The target is the ribonuclease P protein component from Thermodesulfobacteriaceae.

Target sequence: MSSLKKEGLSSKERLTLNKDFKRVFKEGKKIWVGRHLLIIYCPNQLGLRRLGLVVSGKIGKAVERNKVKRLLRELFRKNKELFPEGVDLIMIPHPNLKNLSYGELLELVRKNLSSGRNRNLNAEKTFA

Starting minibinder: QEKFKNMTDEEIFNYPLKLFSSKYADDESIDAAEKLLEKIKKDEDAKFFAPFLESIIELFKEMKKEEQ

All structures and outcomes here come from computation, and none has been measured by experiment.

In the first trial, the Ile12Arg/Phe13Tyr/Ser21Gln/Glu54Arg variant is predicted to bind about as tightly as the starting design, which remains the template. On the binder's first helix, Tyr13 keeps the contact with the target's Trp32 but loses Leu38, Gln21 adds a hydrogen bond to the backbone of the target's Phe25, and position 12 still has no lasting partner. On the third helix, Arg54 gives up a salt bridge to the target's Lys58. The gains and losses may cancel.

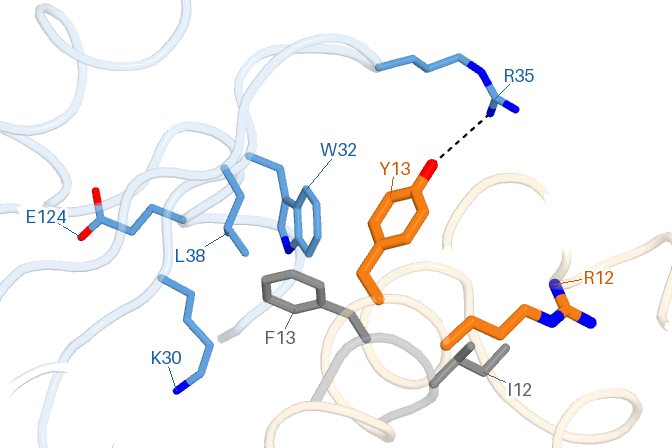
Phe13Tyr and Ile12Arg, with old side chains in gray, new ones in orange and target residues, including Lys30, Trp32 and Leu38, in blue. The close-ups each come from a single predicted structure, whose polar contacts are dashed; the description keeps to bonds found in a majority of the models.

Phe13Val/Pro51Asn/Glu54Asp comes out with a loss in predicted affinity. The smaller Val13 still touches the target's Trp32 but no longer reaches Leu38. Asn51 stays against the target's His94 and Pro95, adding a hydrogen bond to the histidine, and Asp54 preserves the salt bridge. Less hydrophobic burial at 13, or losing proline's rigidity at 51, could explain the result.

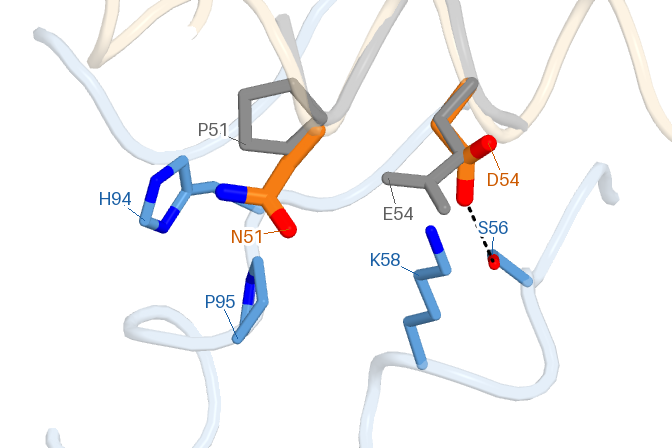
Pro51Asn and Glu54Asp with the target's Ser56, Lys58, His94 and Pro95.

For Glu54Asp/Ser55Lys/Glu58Ser, predicted binding deteriorates sharply, and the complex cannot be modelled reliably. In the template, the binder's Ser55 sits just off the target's Val54, Ser56 and Ile92, while its Glu58 hydrogen-bonds to that Ser56. Lysine may crowd the first site and serine may be too short for the second.

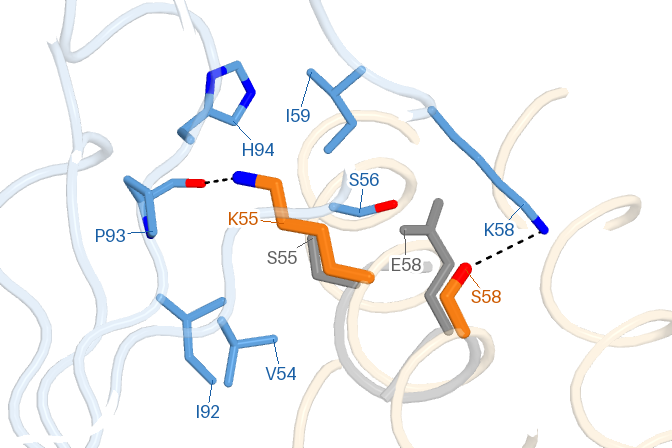
Ser55Lys and Glu58Ser with the target's Val54, Ser56, Lys58 and Ile92.

According to the prediction, Phe52His/Glu58Lys/Glu66Gln binds worse than the template. The binder's Phe52, on the third helix, occupies a largely hydrophobic patch formed by the target's Trp32, Leu37, Leu38, Ile92, Pro93 and His94. The smaller, more polar histidine gains a hydrogen bond to the Ile92 backbone but stays in contact only with Ile92 and His94. Lys58 loses the bond to the target's Ser56, while Gln66 keeps the one to its Asn18. The changes at 52 and 58 are the likelier culprits.

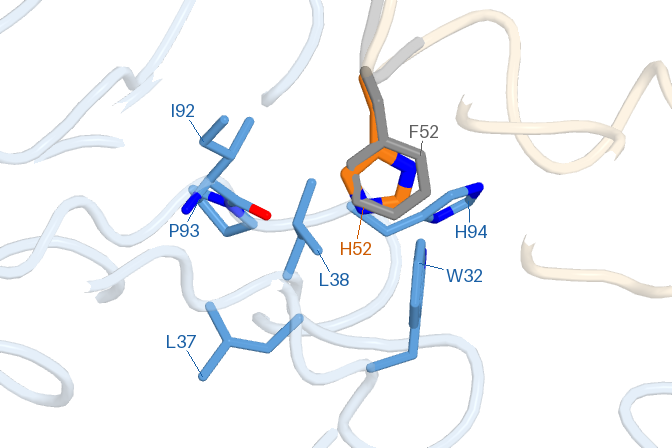
Phe52His with the target's Trp32, Leu37, Leu38, Ile92, Pro93 and His94.

The Asp9Glu/Glu54Arg/Phe60Ser variant may well match the template in predicted affinity, and the template stays. Neither acid at position 9 holds a contact, Ser60 gives up the phenylalanine's contact with the target's Phe25, and Arg54 again removes the salt bridge. Both interactions therefore look dispensable in this design.

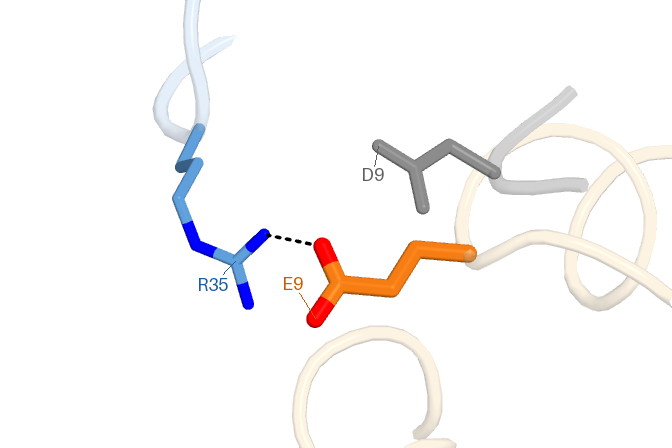
Asp9Glu with the target's Arg35, the old binder laid onto the new pose.

Asp9Pro/Lys18Phe/Phe52Tyr/Leu59Lys brings a gain in predicted affinity and becomes the template. Tyr52 keeps the phenylalanine's contacts and adds a hydrogen bond to the backbone of the target's Leu37, as a hydroxyl on the same ring allows. Pro9 meets the target's Trp32, and Lys59 lies against its Phe21, Phe25 and Val54, presumably using the hydrocarbon part of the side chain. The binder's Phe18 has no stable contact.

Elsewhere, the binder's Glu10 forms a salt bridge and Asn14 a hydrogen bond with the target's Lys30, and Leu17 replaces Ile56 and Phe60 against the target's Phe25. Tyr52 is an appealing explanation, but the four changes share the credit.

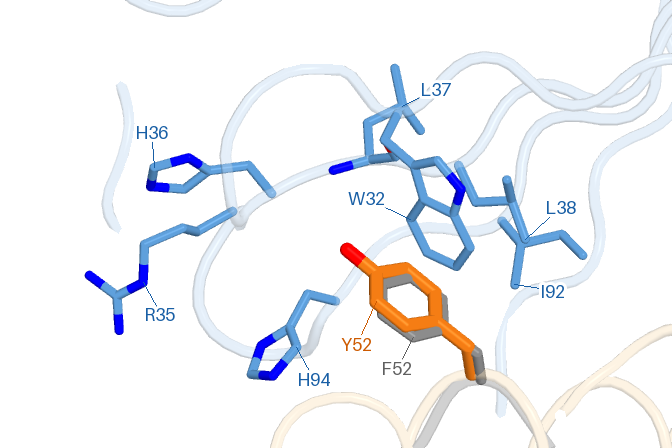
Phe52Tyr with the target's Trp32, Leu37, Leu38, Ile92 and His94.

With Glu10His/Phe49Ser/Ser55Lys, binding is expected to deteriorate greatly. His10 loses the salt bridge to the target's Lys30, and Ser49 only grazes the Trp32 that phenylalanine rested against. Lys55 does find contacts, including a hydrogen bond to the backbone of the target's Pro93, but the binder's Phe48 comes off the target's His94 and Pro9 leaves Trp32. The long lysine may be disturbing the fit around it.

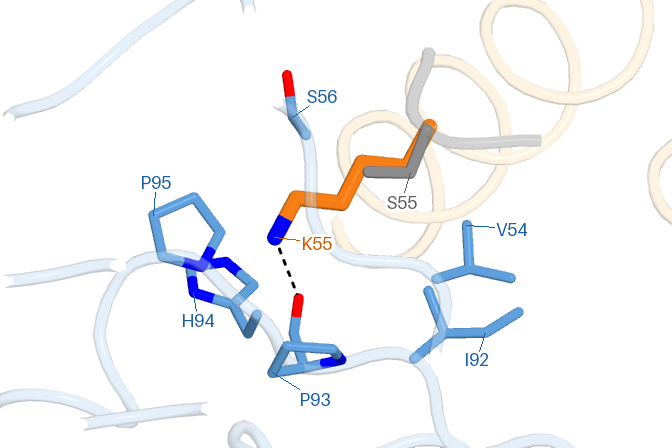
Ser55Lys with the target's Val54, Ser56, Ile92, Pro93 and His94.

The prediction has Glu10His/Tyr52Ser/Glu54Leu/Glu66Gln binding worse than the template. Serine leaves the hydrophobic patch at position 52 largely empty and loses the bond to the target's Leu37. His10 and Leu54 cannot keep the salt bridges to the target's Lys30 and Lys58, while Gln66 still bonds to its Asn18. The missing ring is a likely contributor.

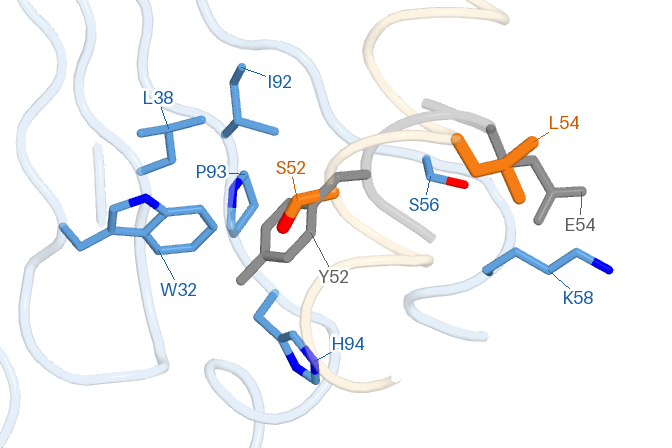
Tyr52Ser and Glu54Leu with the target's Trp32, Leu38, Lys58, Ile92 and His94.

The Ser21Ala/Tyr52Trp/Glu58Lys/Met63His variant is predicted to bind far less tightly than the template, with no trustworthy pose to inspect. Tryptophan may be too bulky where tyrosine fits, and lysine cannot accept hydrogen bonds as the binder's Glu58 does at the target's Ser56 and Gly57. The other changes alter residues that lie against the target's Asn18, Lys22 and Lys26, so the cause stays open.

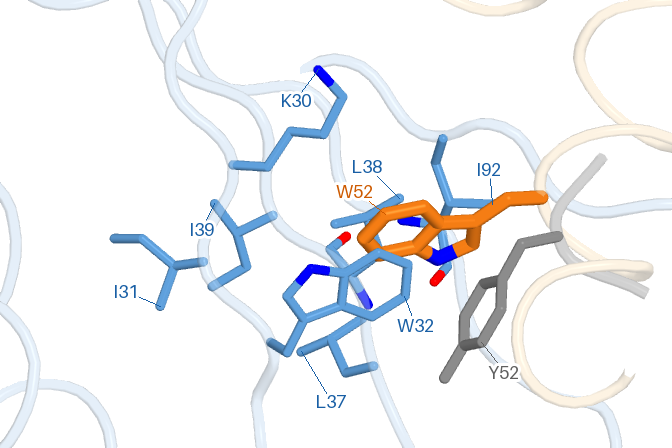
Tyr52Trp with the target's Trp32, Leu37, Leu38 and Ile92, the variant laid onto the earlier design's pose.

Ser55Asn/Glu58Lys/Glu67Arg shows a large loss in computed affinity, and its placement on the target is also uncertain. Two acids become bases, including the binder's Glu67, which forms a salt bridge with the target's Lys22. Repulsion from this lysine-rich surface is plausible, as is crowding by the larger Asn55.

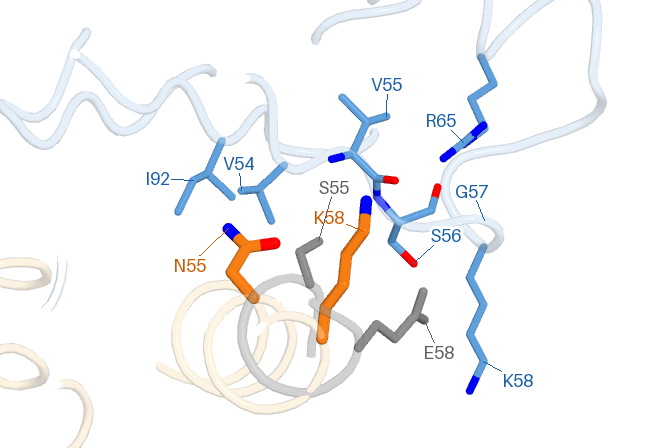
Glu58Lys and Ser55Asn with the target's Val54, Ser56, Gly57 and Lys58, the variant laid onto the earlier design's pose.

For Ser21Lys/Phe48Tyr/Glu54Arg, predicted binding weakens. Tyr48 stays against the target's Arg35 and His94, but trades a backbone hydrogen bond with His94 for bonds to the backbone of Gly34 and Arg35. Lys21 and Arg54 put positive charges beside the target's Lys26 and Lys58 and make only faint contact. Since Arg54 was tolerated in the earlier template, suspicion leans toward the other two changes.

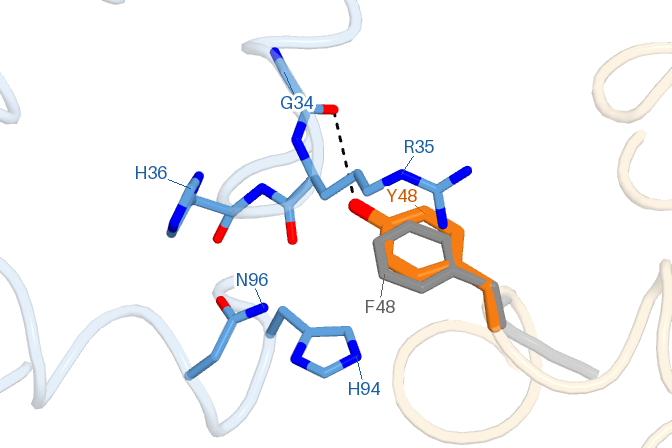
Phe48Tyr with the target's Gly34, Arg35, His94 and Asn96.

According to the prediction, Glu54Gly/Glu58Leu/Met63Leu/Glu67Lys binds much worse than the template. Removing three acids from the third helix costs the salt bridges to the target's Lys58 and Lys22 and the hydrogen bonds to its Ser56 and Gly57. Leu63 keeps the target's Asn18 and swaps Lys22 for Phe21. Even the unchanged Tyr52 loses its bond to the target's Leu37, suggesting that the disruption spreads along the helix.

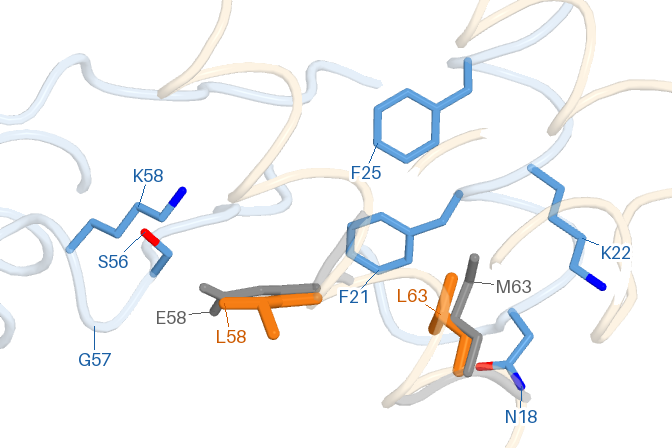
Met63Leu and Glu58Leu with the target's Asn18, Phe21, Lys22, Ser56 and Gly57.

The Glu10Val/Phe48Gln/Ser55Asp variant is expected to bind far less tightly than the template, and no dependable model of the complex emerges. Valine cannot form a salt bridge with the target's Lys30, and glutamine lacks the ring that lay against its Arg35 and His94. Aspartate adds bulk and charge near the target's hydrophobic Val54 and Ile92. Any of these could be responsible.

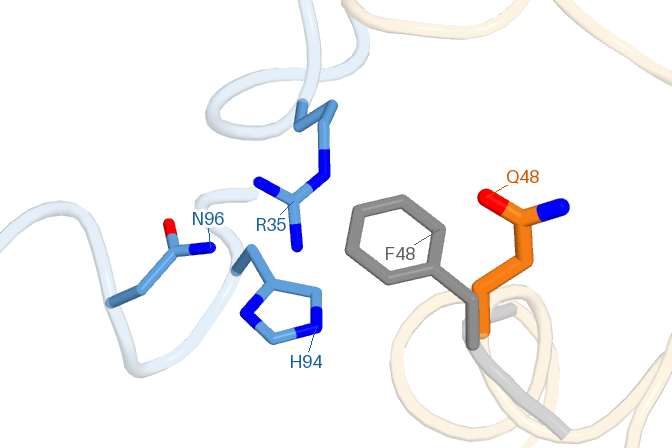
Phe48Gln with the target's Arg35, His94 and Asn96, the variant laid onto the earlier design's pose.

Pro9Phe/Leu17Ala/Ser55Gly/Glu58Asp gives a loss in predicted affinity. Phe9 does not keep proline's contact with the target's Trp32, although Ala17 still touches its Phe25. Asp58 retains the hydrogen bond to the target's Ser56 but loses the one to the Gly57 backbone, perhaps because it is one carbon shorter. Gly55 makes little contact and may loosen the helix.

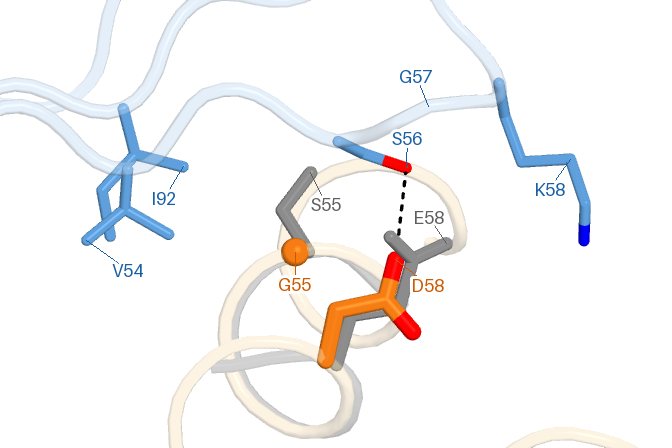
Glu58Asp and Ser55Gly with the target's Val54, Ser56, Gly57 and Ile92.

For Pro9Gln/Leu17Gln/Ile56Val/Glu67Gln, modelled binding deteriorates. Gln17 leaves the target's Phe25 and hydrogen-bonds to its Lys30 and the Lys26 backbone. Gln9 loses the target's Trp32, and Val56 touches its Phe25 instead of Ile92. The salt bridges from binder positions 10 and 67 both disappear, and the new hydrogen bonds apparently do not make up for these losses.

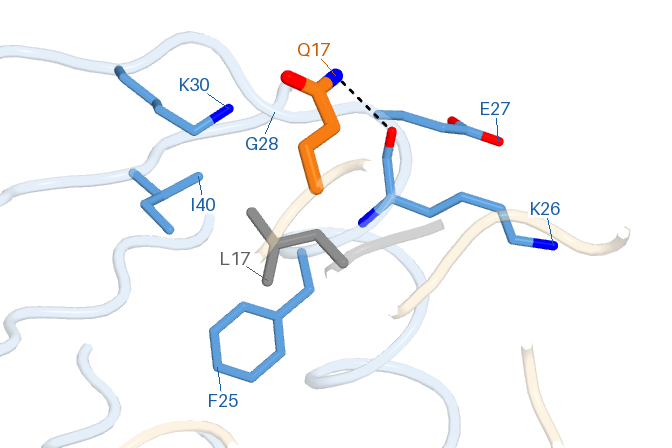
Leu17Gln with the target's Phe25, Lys26, Lys30 and Ile40.

The prediction has Ser21Gly/Ser29Thr/Phe49Tyr binding better than the template, so it takes over. Tyr49 keeps the target's Trp32 and also reaches Phe127 near its C-terminus. Gly21 only brushes the target's helix around Phe25, and Thr29, on the binder's second helix, makes no lasting contact. The binder's Leu17, Ile56 and Met63 gain the target's Ile40, Phe25 and Phe21, respectively. Removing the side chain at 21 may let the surfaces settle closer, though no change is tested alone.

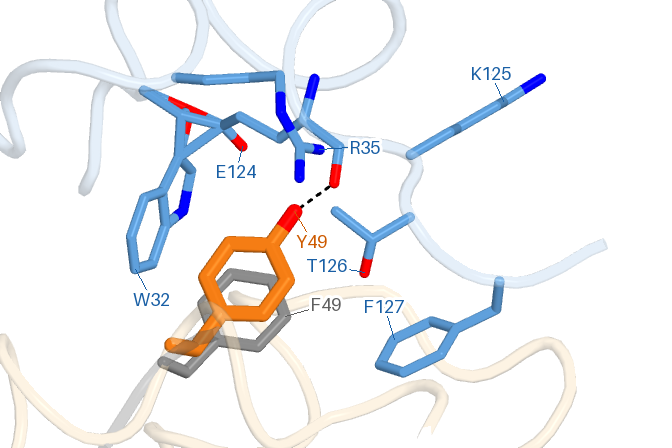
Phe49Tyr with the target's Trp32, Arg35, Thr126 and Phe127.

The best design overall carries Asp9Pro/Lys18Phe/Ser21Gly/Ser29Thr/Phe49Tyr/Phe52Tyr/Leu59Lys. It has a confidently modelled interface and is predicted to bind far better than the start.

Final sequence: QEKFKNMTPEEIFNYPLFLFGSKYADDETIDAAEKLLEKIKKDEDAKFYAPYLESIIEKFKEMKKEEQ

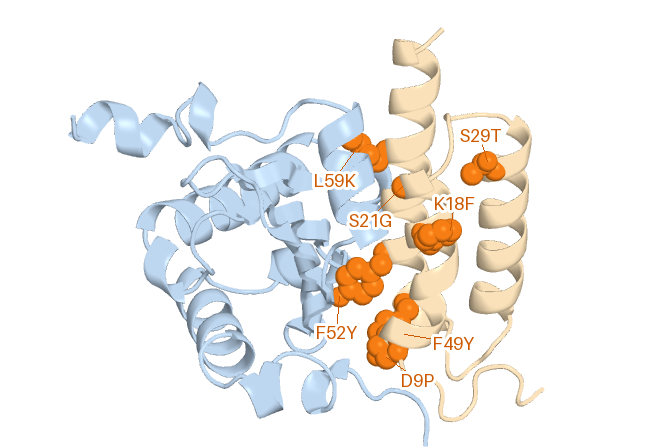
The whole final complex, with the target in pale blue, the binder in pale orange and side chains that differ from the start as orange spheres.

Against this target, the predictions favor an aromatic cluster on the binder's third helix, though every lesson here comes from combined changes. Tyr52 covers the target's patch around Trp32, Leu38 and Ile92 and bonds to the Leu37 backbone, whereas variants with histidine, serine or tryptophan there fare worse. Phe48 suits the target's Arg35 and His94, and Tyr49 its Trp32 and Phe127. The binder's Pro9, Phe13, Leu17, Ile56 and Met63, with the hydrocarbon part of Lys59, extend the nonpolar contact from the target's Trp32 to its Phe21 and Phe25.

Around that core, the predictions favor glutamate at binder position 58, for the target's Ser56 and Gly57, and at 10 and 67, facing its Lys30 and Lys22. Position 54 is more forgiving. Serine is preferred at 55, where every larger replacement accompanies a large predicted loss, and glycine suits 21. Avoid crowding position 55, putting positive charge at 58 or 67, and trading hydrophobic contact for a new hydrogen bond.